Scientist: Which surface of the target does this antibody cover? The target is a DUF3199 family protein from Eubacteriales, and the binder is an Fv with a heavy chain (HC) and a light chain (LC), each numbered sequentially from its first residue.
Target sequence: MADRPWVTPEEVKEYSEIPAVQQRSDARLTVDIARAEQYVITYTHNSFKEGDLPQAVKTAVLILAEAYGHNSAIAAREVKSETFDDYSYTAETSQISIEALDLAALLDDYVKAEPRNGVTLRMRKL
Starting antibody sequence: VH: QVQLQETGGGLVQPGGSMKISCVTSGFLFFVFSMSWVRQSPGKGLEWVAEIAPELRGSTTYYAPSVKGRFTVSRDDSQNMVYLQMNNLRAEDTGIYYCAQFQRKGLLLQYWGQGTTVTVSS VL: DIVLTQTPLTLPVSPGQRATISCRASQSLLEDGINYLNWYQQKPGQPPKLLVHAASKLASGVPARFSGSGSGTDFTLTIHPVEPEDFATYYCQQYHNNRWTFGGGTKLEIK

Predicted complex (target, then binder):
Amino acid sequence: MADRPWVTPEEVKEYSEIPAVQQRSDARLTVDIARAEQYVITYTHNSFKEGDLPQAVKTAVLILAEAYGHNSAIAAREVKSETFDDYSYTAETSQISIEALDLAALLDDYVKAEPRNGVTLRMRKL
Amino acid sequence: QVQLQETGGGLVQPGGSMKISCVTSGFLFFVFSMSWVRQSPGKGLEWVAEIAPELRGSTTYYAPSVKGRFTVSRDDSQNMVYLQMNNLRAEDTGIYYCAQFQRKGLLLQYWGQGTTVTVSS
Amino acid sequence: DIVLTQTPLTLPVSPGQRATISCRASQSLLEDGINYLNWYQQKPGQPPKLLVHAASKLASGVPARFSGSGSGTDFTLTIHPVEPEDFATYYCQQYHNNRWTFGGGTKLEIK
């Protein structure tokens, strides 16, 4: 059974090249990781409670947690922009679109079909 | 539980070559830089080489005493780091540790047990 | 390279006493408000173990009898009271410009 958290705050910081994420507290990154895990669970219909957690799933969690942490840091600065007059800040304020991350290559092999009336439906495009 | 285990040490003649390995488990190896540090008898710790993860281009760095003779490499799919040592000298004798580089603190958090390399006629 | 000079080379102490180990850097290790000086303990037959990071912060599981202090170029590791399991060699370490350097070590010996 793969226990949560699936990755650690230190692993997110080591992965990331975004300074705001690298400097983000462990407590805040713990929330970002939980959001990333829930996104993956929702996307795949798989809570990964059995067996070892695939490295592709851990990679997706790292990418998502980085994006969530980055977006949260930007949102906090936007709230505080009324108190800062640093125009160089605006060049780094772009939100990361979660949908644009293109996580399909990492997650699609782990998507479960949900049972209907006791019958497992297989998703196959042919 | 984090584990690092070095292998491949032994006796080698001066001018010879040797490759040592480190297998890791218990952490996401592919996000961390890894370092080799050696320790000779009666001498302190001496950094040897470092390699960044493949996702950061596998960039390598070497101590001046080994540059041009040693090559560090890694296989992130197998959680392995390697040190190829060529043109070995008596002063290369020592215990070789692999260690996890953590960028946040600029420190070596987890160390293996070491493998002994002896360069002697 | 930044040179780290440890003193003393050997420090005989009795259990229950205070041990003070010094590390001096050839350049300041203070960067953005953080002193990047770390301390390691090495017992015979074992690899080094992180004790202190950022000059003064204890690593996980390290007893409170260990403390680190100092800033800039002058750093101190203090052990009080010294326990029998503390007899080991201690190293300071820094990282700068893609280079790692260690102090020469201080061997804490039973008196």

Colleague: It covers a mostly helical patch, rich in acid. Glu10, Glu11, Lys13, Glu14 and Tyr15 lie along one helical stretch, with Ser16 and Glu17 in the loop beyond. Gln22, Gln55, Lys58, Thr59 and Leu62 add further helical surface. The modelled contacts all come from HC. In CDR-H1, Leu28, Phe30, Val31 and Phe32 lie against the patch; in CDR-H2, Leu55 meets the target's Tyr15 and Arg56 pairs with its Glu17; in CDR-H3, Arg103 pairs with its Glu14 and Glu17. Both the structures and the binding effects we discuss are computed by a prediction model, not measured in a laboratory.

Scientist: Start with CDR-H1. If the HC F32R mutant were made, would it lose grip on the target?

Colleague: Yes, its grip is predicted to loosen by a wide margin, so the parent sequence stays as it is. HC Phe32 rests against the target's Glu10, Glu11 and Glu14. With Arg32 the model finds no binding pose it can trust, so there are no new contacts to read. Opposite charges might have been expected to attract here; presumably the long charged chain cannot replace a compact aromatic ring.

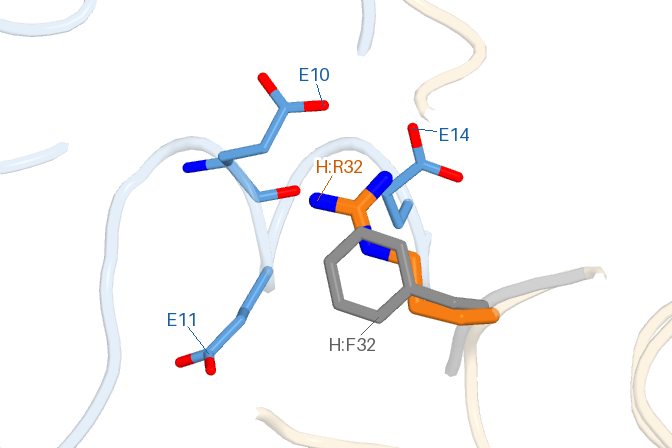
HC F32R laid onto the earlier design's pose, with the old side chain in gray, the new one in orange and target residues Glu10, Glu11 and Glu14 in blue. Dashes in these pictures mark polar contacts in a single prediction; only those that persist from model to model count as bonds in the text.

Scientist: In CDR-H3, is binding to the target preserved, improved, or reduced following HC G105K?

Colleague: Preserved, more or less, according to the prediction, and the replacement is not carried forward. Gly105 has no steady contact with the target, whereas Lys105 forms a salt bridge with the target's Glu10. Meanwhile HC Arg103 loses its salt bridge with the target's Glu14, though not the one with Glu17. One charge pair gained and another lost may roughly cancel.

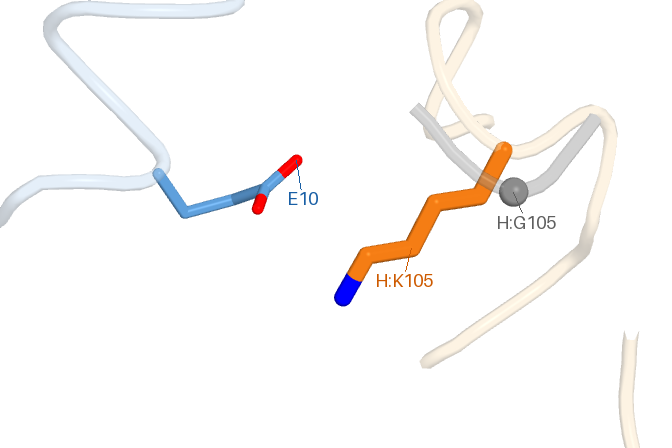
HC G105K beside target residue Glu10.

Scientist: Now two replacements together, HC K104Y and HC G105K. Does the pair leave binding unchanged?

Colleague: No, predicted binding goes up, and by a lot. Both replacements enter the parent sequence. HC Lys104 sits near the target's Lys13, like charge facing like. Tyr104 instead lies against the target's Lys13, Glu14 and Gln22, and its backbone hydrogen-bonds to Glu14. Lys105 makes no steady contact this time. Since G105K alone changes little, the gain seems to come mainly from Tyr104, probably by removing a charge clash and adding an aromatic surface.

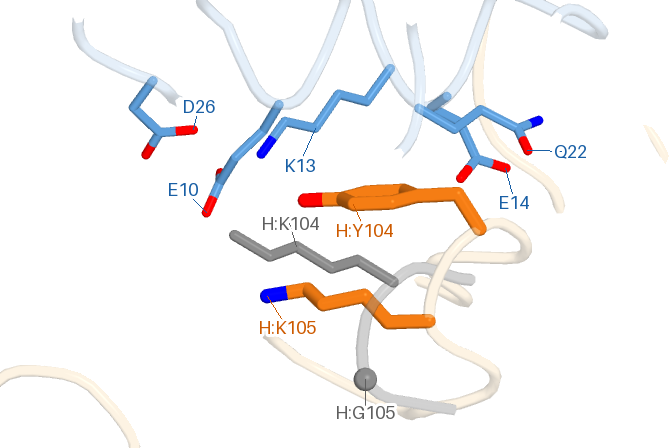
HC K104Y and G105K, with target residues Glu10, Lys13, Glu14, Gln22 and Asp26.

Scientist: Back in CDR-H1, if the HC L28S mutant were made, would it lose grip on the target?

Colleague: No, its grip is expected to tighten, and Ser28 joins the parent sequence. HC Leu28 touches the target's Val7, Glu11, Lys58 and Leu62, with a backbone hydrogen bond to Glu11. Ser28 keeps that backbone bond, gives up the greasy contacts, and adds side-chain hydrogen bonds to Glu11 and Lys58. A small polar group plausibly suits two charged neighbours better than leucine does. HC Phe30 also reaches Lys58, and HC Val31 reaches Glu11.

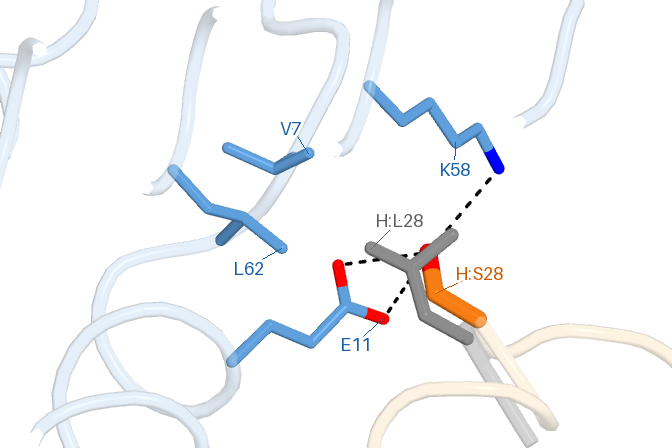
HC L28S, with target residues Val7, Glu11, Lys58 and Leu62.

Scientist: Is binding to the target preserved, improved, or reduced when HC V31T and HC Y104A are combined?

Colleague: Reduced, and heavily, in the prediction; neither replacement is kept. HC Val31 lies against the target's Glu11, Glu14 and Tyr15, while Thr31 makes only slight contact and loses Tyr15. Ala104 retains the backbone bond to Glu14 and some contact with Lys13, but no longer covers Gln22. Lost side-chain surface is a likely cause, though the pair cannot tell us how much each replacement costs. A new salt bridge from HC Lys105 to the target's Glu10 does not make up for it.

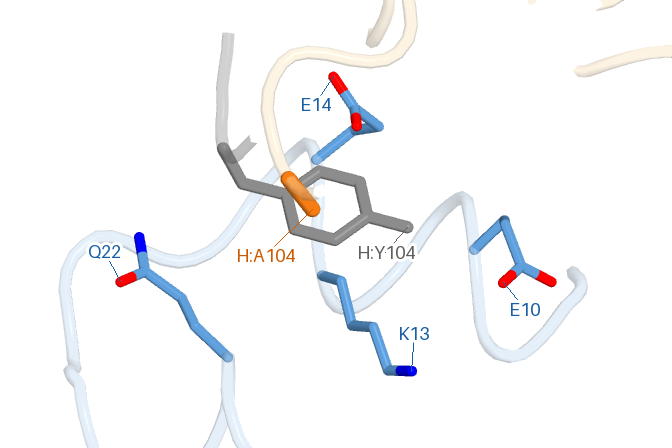
HC Y104A, with target residues Glu10, Lys13, Glu14 and Gln22.

Scientist: Take Ser28 again. Does HC S28E leave binding unchanged?

Colleague: No, binding is predicted to go down, so Ser28 stays. Glu28 gains a salt bridge with the target's Lys58 but places its negative charge close to the target's Glu11. The hydrogen bonds Ser28 makes to Glu11, from backbone and side chain, both disappear. Repulsion from Glu11 probably outweighs the attraction to Lys58. Further off, HC Arg56 also loses its salt bridge with the target's Glu17.

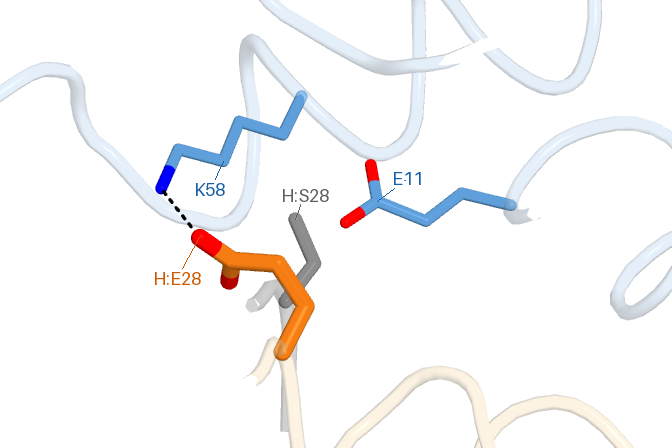
HC S28E, with target residues Glu11 and Lys58.

Scientist: If the HC Y104Q mutant were made, would it lose grip on the target?

Colleague: Yes, its grip is modelled as looser, and Tyr104 is retained. Gln104 still touches the target's Lys13, Glu14 and Gln22 and keeps the backbone bond to Glu14, so the local contact list looks the same. What it lacks is the aromatic ring, which may be what counts. Elsewhere, HC Arg56 loses its salt bridge with the target's Glu17, while HC Arg103 gains hydrogen bonds to the backbone of Glu14 and Ser16.

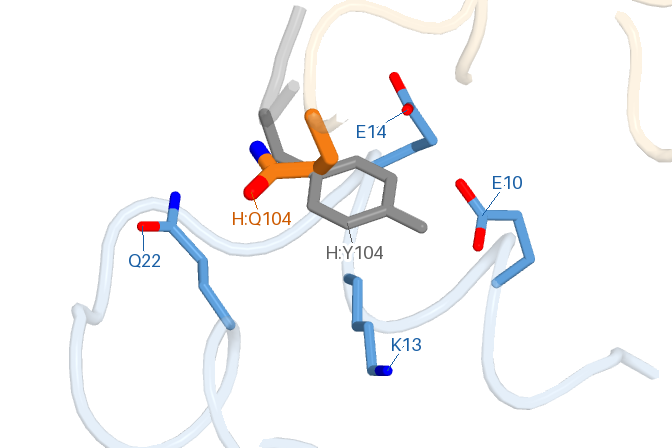
HC Y104Q, with target residues Glu10, Lys13, Glu14 and Gln22.

Scientist: Is binding to the target preserved, improved, or reduced following HC S28W together with HC F30M?

Colleague: Reduced, by the model's reckoning, and the parent sequence is unchanged. Trp28 spreads over the target's Val7, Glu11, Lys58 and Leu62 and hydrogen-bonds to Gln55, but Ser28's bonds to Glu11 and Lys58 are gone. HC Phe30 lies against the target's Gln55, Lys58 and Leu62; Met30 only grazes Gln55 and Thr59. The larger ring at 28 evidently doesn't compensate for the combined losses, but which replacement does the harm is unresolved.

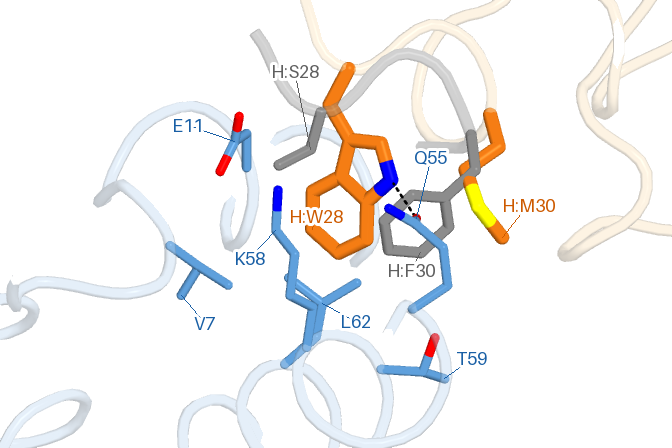
HC S28W and F30M, with target residues Val7, Glu11, Gln55, Lys58, Thr59 and Leu62.

Scientist: Does combining HC F32N with HC Y110F leave binding unchanged?

Colleague: No, predicted binding goes down, and neither replacement is adopted. In the current parent sequence HC Phe32 rests on the target's Glu11 and Glu14. Asn32 hydrogen-bonds to Glu14 but leaves Glu11. HC Tyr110 has only a faint contact with the target's Glu10, and Phe110 has none that is steady. Trading a ring for a small polar group at 32 is the likelier cost, although the two are not separated.

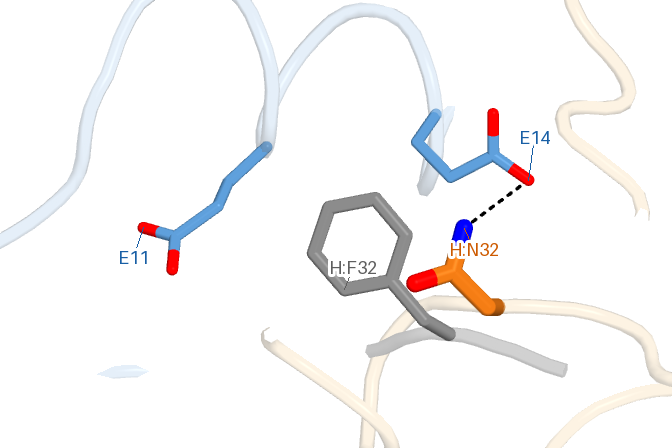
HC F32N, with target residues Glu11 and Glu14.

Scientist: In CDR-H2, if the HC L55I mutant were made, would it lose grip on the target?

Colleague: Yes, a looser grip is predicted, and Leu55 remains. Both Leu55 and Ile55 lie against the target's Tyr15, so the contacts don't explain the drop. The two side chains are equally greasy and differ in where they branch; shape may matter, but that is only a guess.

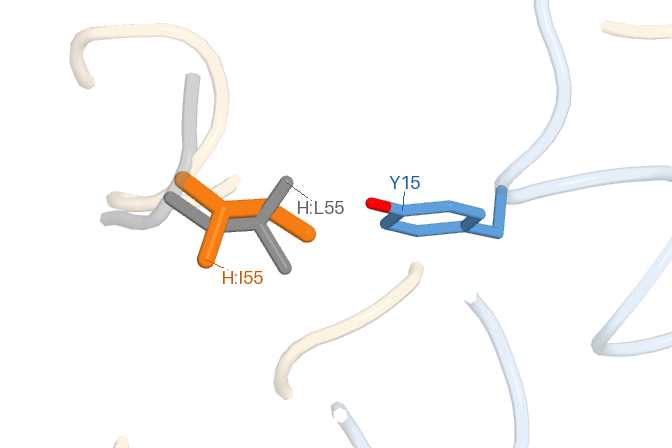
HC L55I beside target residue Tyr15.

Scientist: Is binding to the target preserved, improved, or reduced following HC S33T?

Colleague: Preserved, as far as the prediction can tell, so there is no reason to carry it forward. Ser33 makes only marginal contact with the target's Glu14, and Thr33 does the same. The added methyl group finds nothing new to touch. HC Tyr104 loses its contact with the target's Gln22, apparently at little cost.

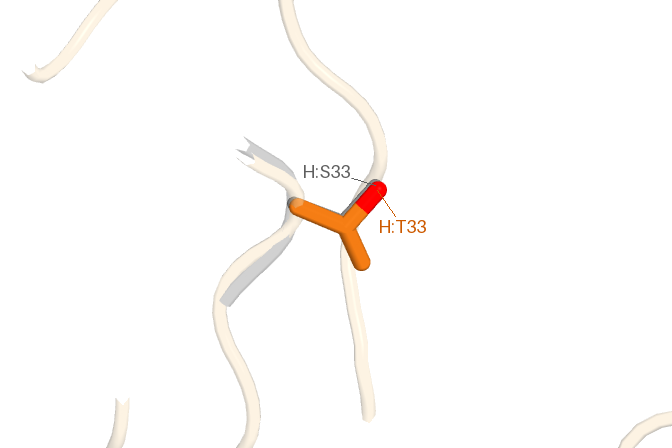
HC S33T, where no target residue is close enough to be drawn.

Scientist: Does the pair HC S28N and HC F32L leave binding unchanged?

Colleague: No, binding is predicted to go down sharply, and both replacements are dropped. Asn28 keeps all of Ser28's hydrogen bonds to the target's Glu11 and Lys58, and even adds contact with Lys58. Leu32 still touches the target's Glu14 but loses Glu11. That makes the missing ring at 32 the stronger suspect, though no mutant here tests either replacement alone.

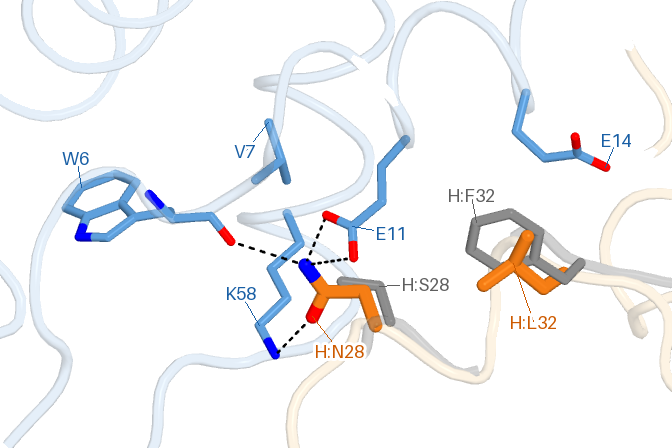
HC S28N and F32L, with target residues Trp6, Val7, Glu11, Glu14 and Lys58.

Scientist: If HC L55T and HC Y104Q were made together, would the mutant lose grip on the target?

Colleague: Yes, its grip is expected to loosen, and the parent sequence stands. Thr55 has no steady contact with the target, so the one Leu55 makes with Tyr15 is lost. Gln104 again keeps the listed contacts of Tyr104. As Y104Q is predicted to weaken binding by itself, the pair doesn't show what L55T adds.

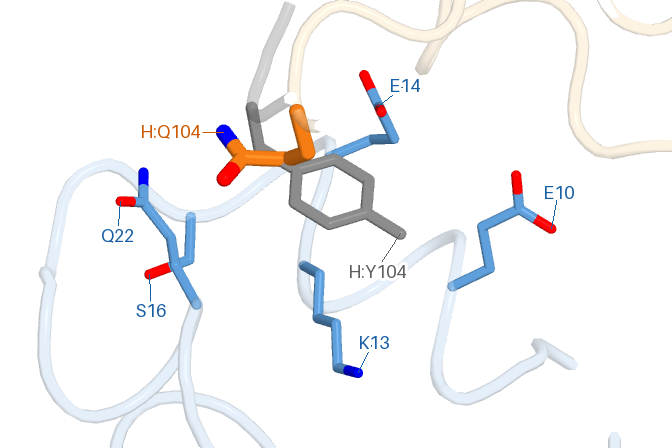
HC Y104Q, with target residues Glu10, Lys13, Glu14, Ser16 and Gln22.

Scientist: Is binding to the target preserved, improved, or reduced following HC S33D with HC Y104F?

Colleague: Reduced, on the model's evidence, and neither is kept. Phe104 still covers the target's Lys13, Glu14 and Gln22 but loses the backbone bond to Glu14. Asp33 loses even the marginal contact Ser33 has with Glu14; a negative charge near this acidic surface is plausibly unwelcome. HC Arg103 regains a salt bridge with Glu14, while HC Arg56 loses its own with the target's Glu17. The blame can't be divided.

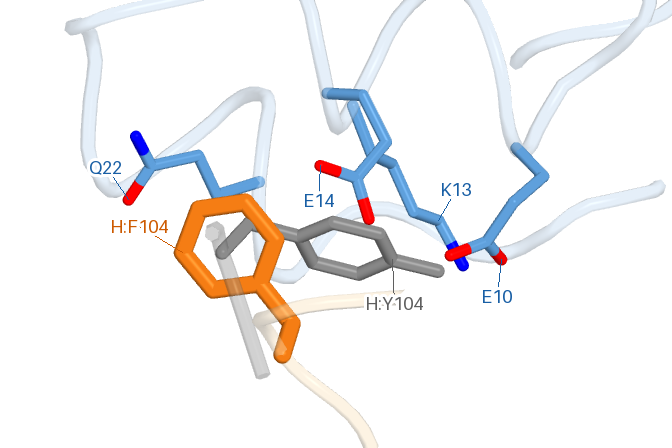
HC Y104F, with target residues Glu10, Lys13, Glu14 and Gln22.

Scientist: Does HC L55H leave binding unchanged?

Colleague: No, predicted binding goes up, and His55 enters the parent sequence. Like Leu55, it lies against the target's Tyr15, and HC Arg56 even gives up a hydrogen bond to Tyr15's backbone. The contact list therefore doesn't account for the gain. A polar aromatic ring may simply suit a tyrosine better than an aliphatic chain does.

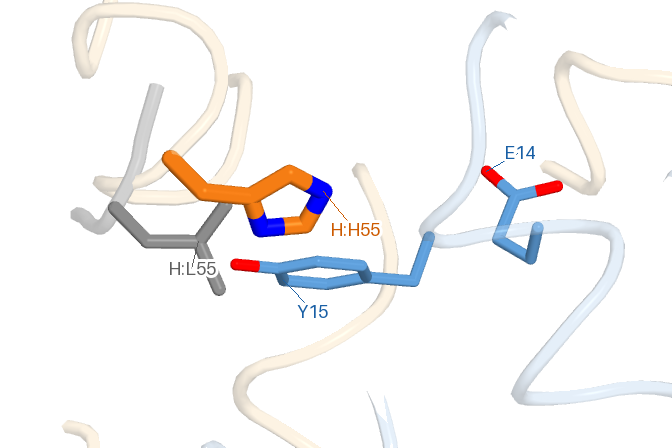
HC L55H, with target residues Glu14 and Tyr15.

Scientist: If the HC F32D mutant were made, would it lose grip on the target?

Colleague: Yes, and the predicted loss is large, so Phe32 stays. The ring's contacts with the target's Glu11 and Glu14 go, and the model offers no trustworthy pose in exchange. Putting a negative charge beside two glutamates probably causes repulsion.

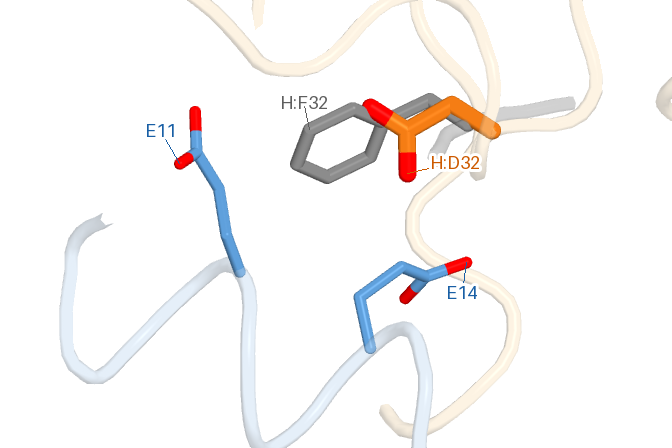
HC F32D laid onto the earlier design's pose, with target residues Glu11 and Glu14.

Scientist: Which sequence is the overall best, then?

Colleague: The one carrying HC L28S, L55H, K104Y and G105K, predicted to bind far better than the starting antibody. In its modelled complex, HC Lys105 again forms a salt bridge with the target's Glu10.
Final antibody sequence: VH: QVQLQETGGGLVQPGGSMKISCVTSGFSFFVFSMSWVRQSPGKGLEWVAEIAPEHRGSTTYYAPSVKGRFTVSRDDSQNMVYLQMNNLRAEDTGIYYCAQFQRYKLLLQYWGQGTTVTVSS VL: DIVLTQTPLTLPVSPGQRATISCRASQSLLEDGINYLNWYQQKPGQPPKLLVHAASKLASGVPARFSGSGSGTDFTLTIHPVEPEDFATYYCQQYHNNRWTFGGGTKLEIK

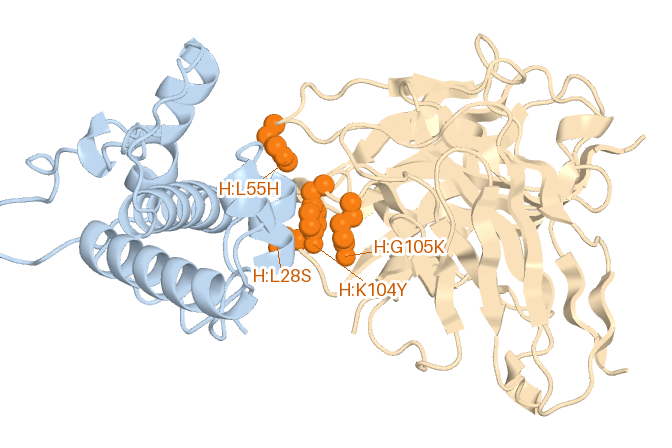
The whole final complex, with the target in pale blue, the binder in pale orange and the side chains that differ from the start as orange spheres.

Scientist: So what does this target want from a binder?

Colleague: The predictions favor an aromatic ring at HC 32, against the target's Glu11 and Glu14. Arg and Asp both fail badly there, and Asn and Leu appear only in weaker pairs. At HC 104 they favor tyrosine, over the target's Lys13, Glu14 and Gln22: lysine is much poorer, glutamine is worse alone, and alanine and phenylalanine are worse in company.

At HC 28, between the target's Glu11 and Lys58, a small polar serine is favored over leucine or glutamate; Trp and Asn are tested only in pairs. At HC 55, facing the target's Tyr15, histidine is favored over leucine, and leucine over isoleucine, for reasons the contacts leave open. Lys105 looks harmless but is not clearly helpful by itself, and HC 33 tolerates threonine.

HC Arg56 and Arg103 suit the target's acidic surface on charge grounds, but neither is varied here, so their importance is an inference. What to avoid is negative charge near the target's glutamates, positive charge near its Lys13, and loss of the rings at HC 32 and 104.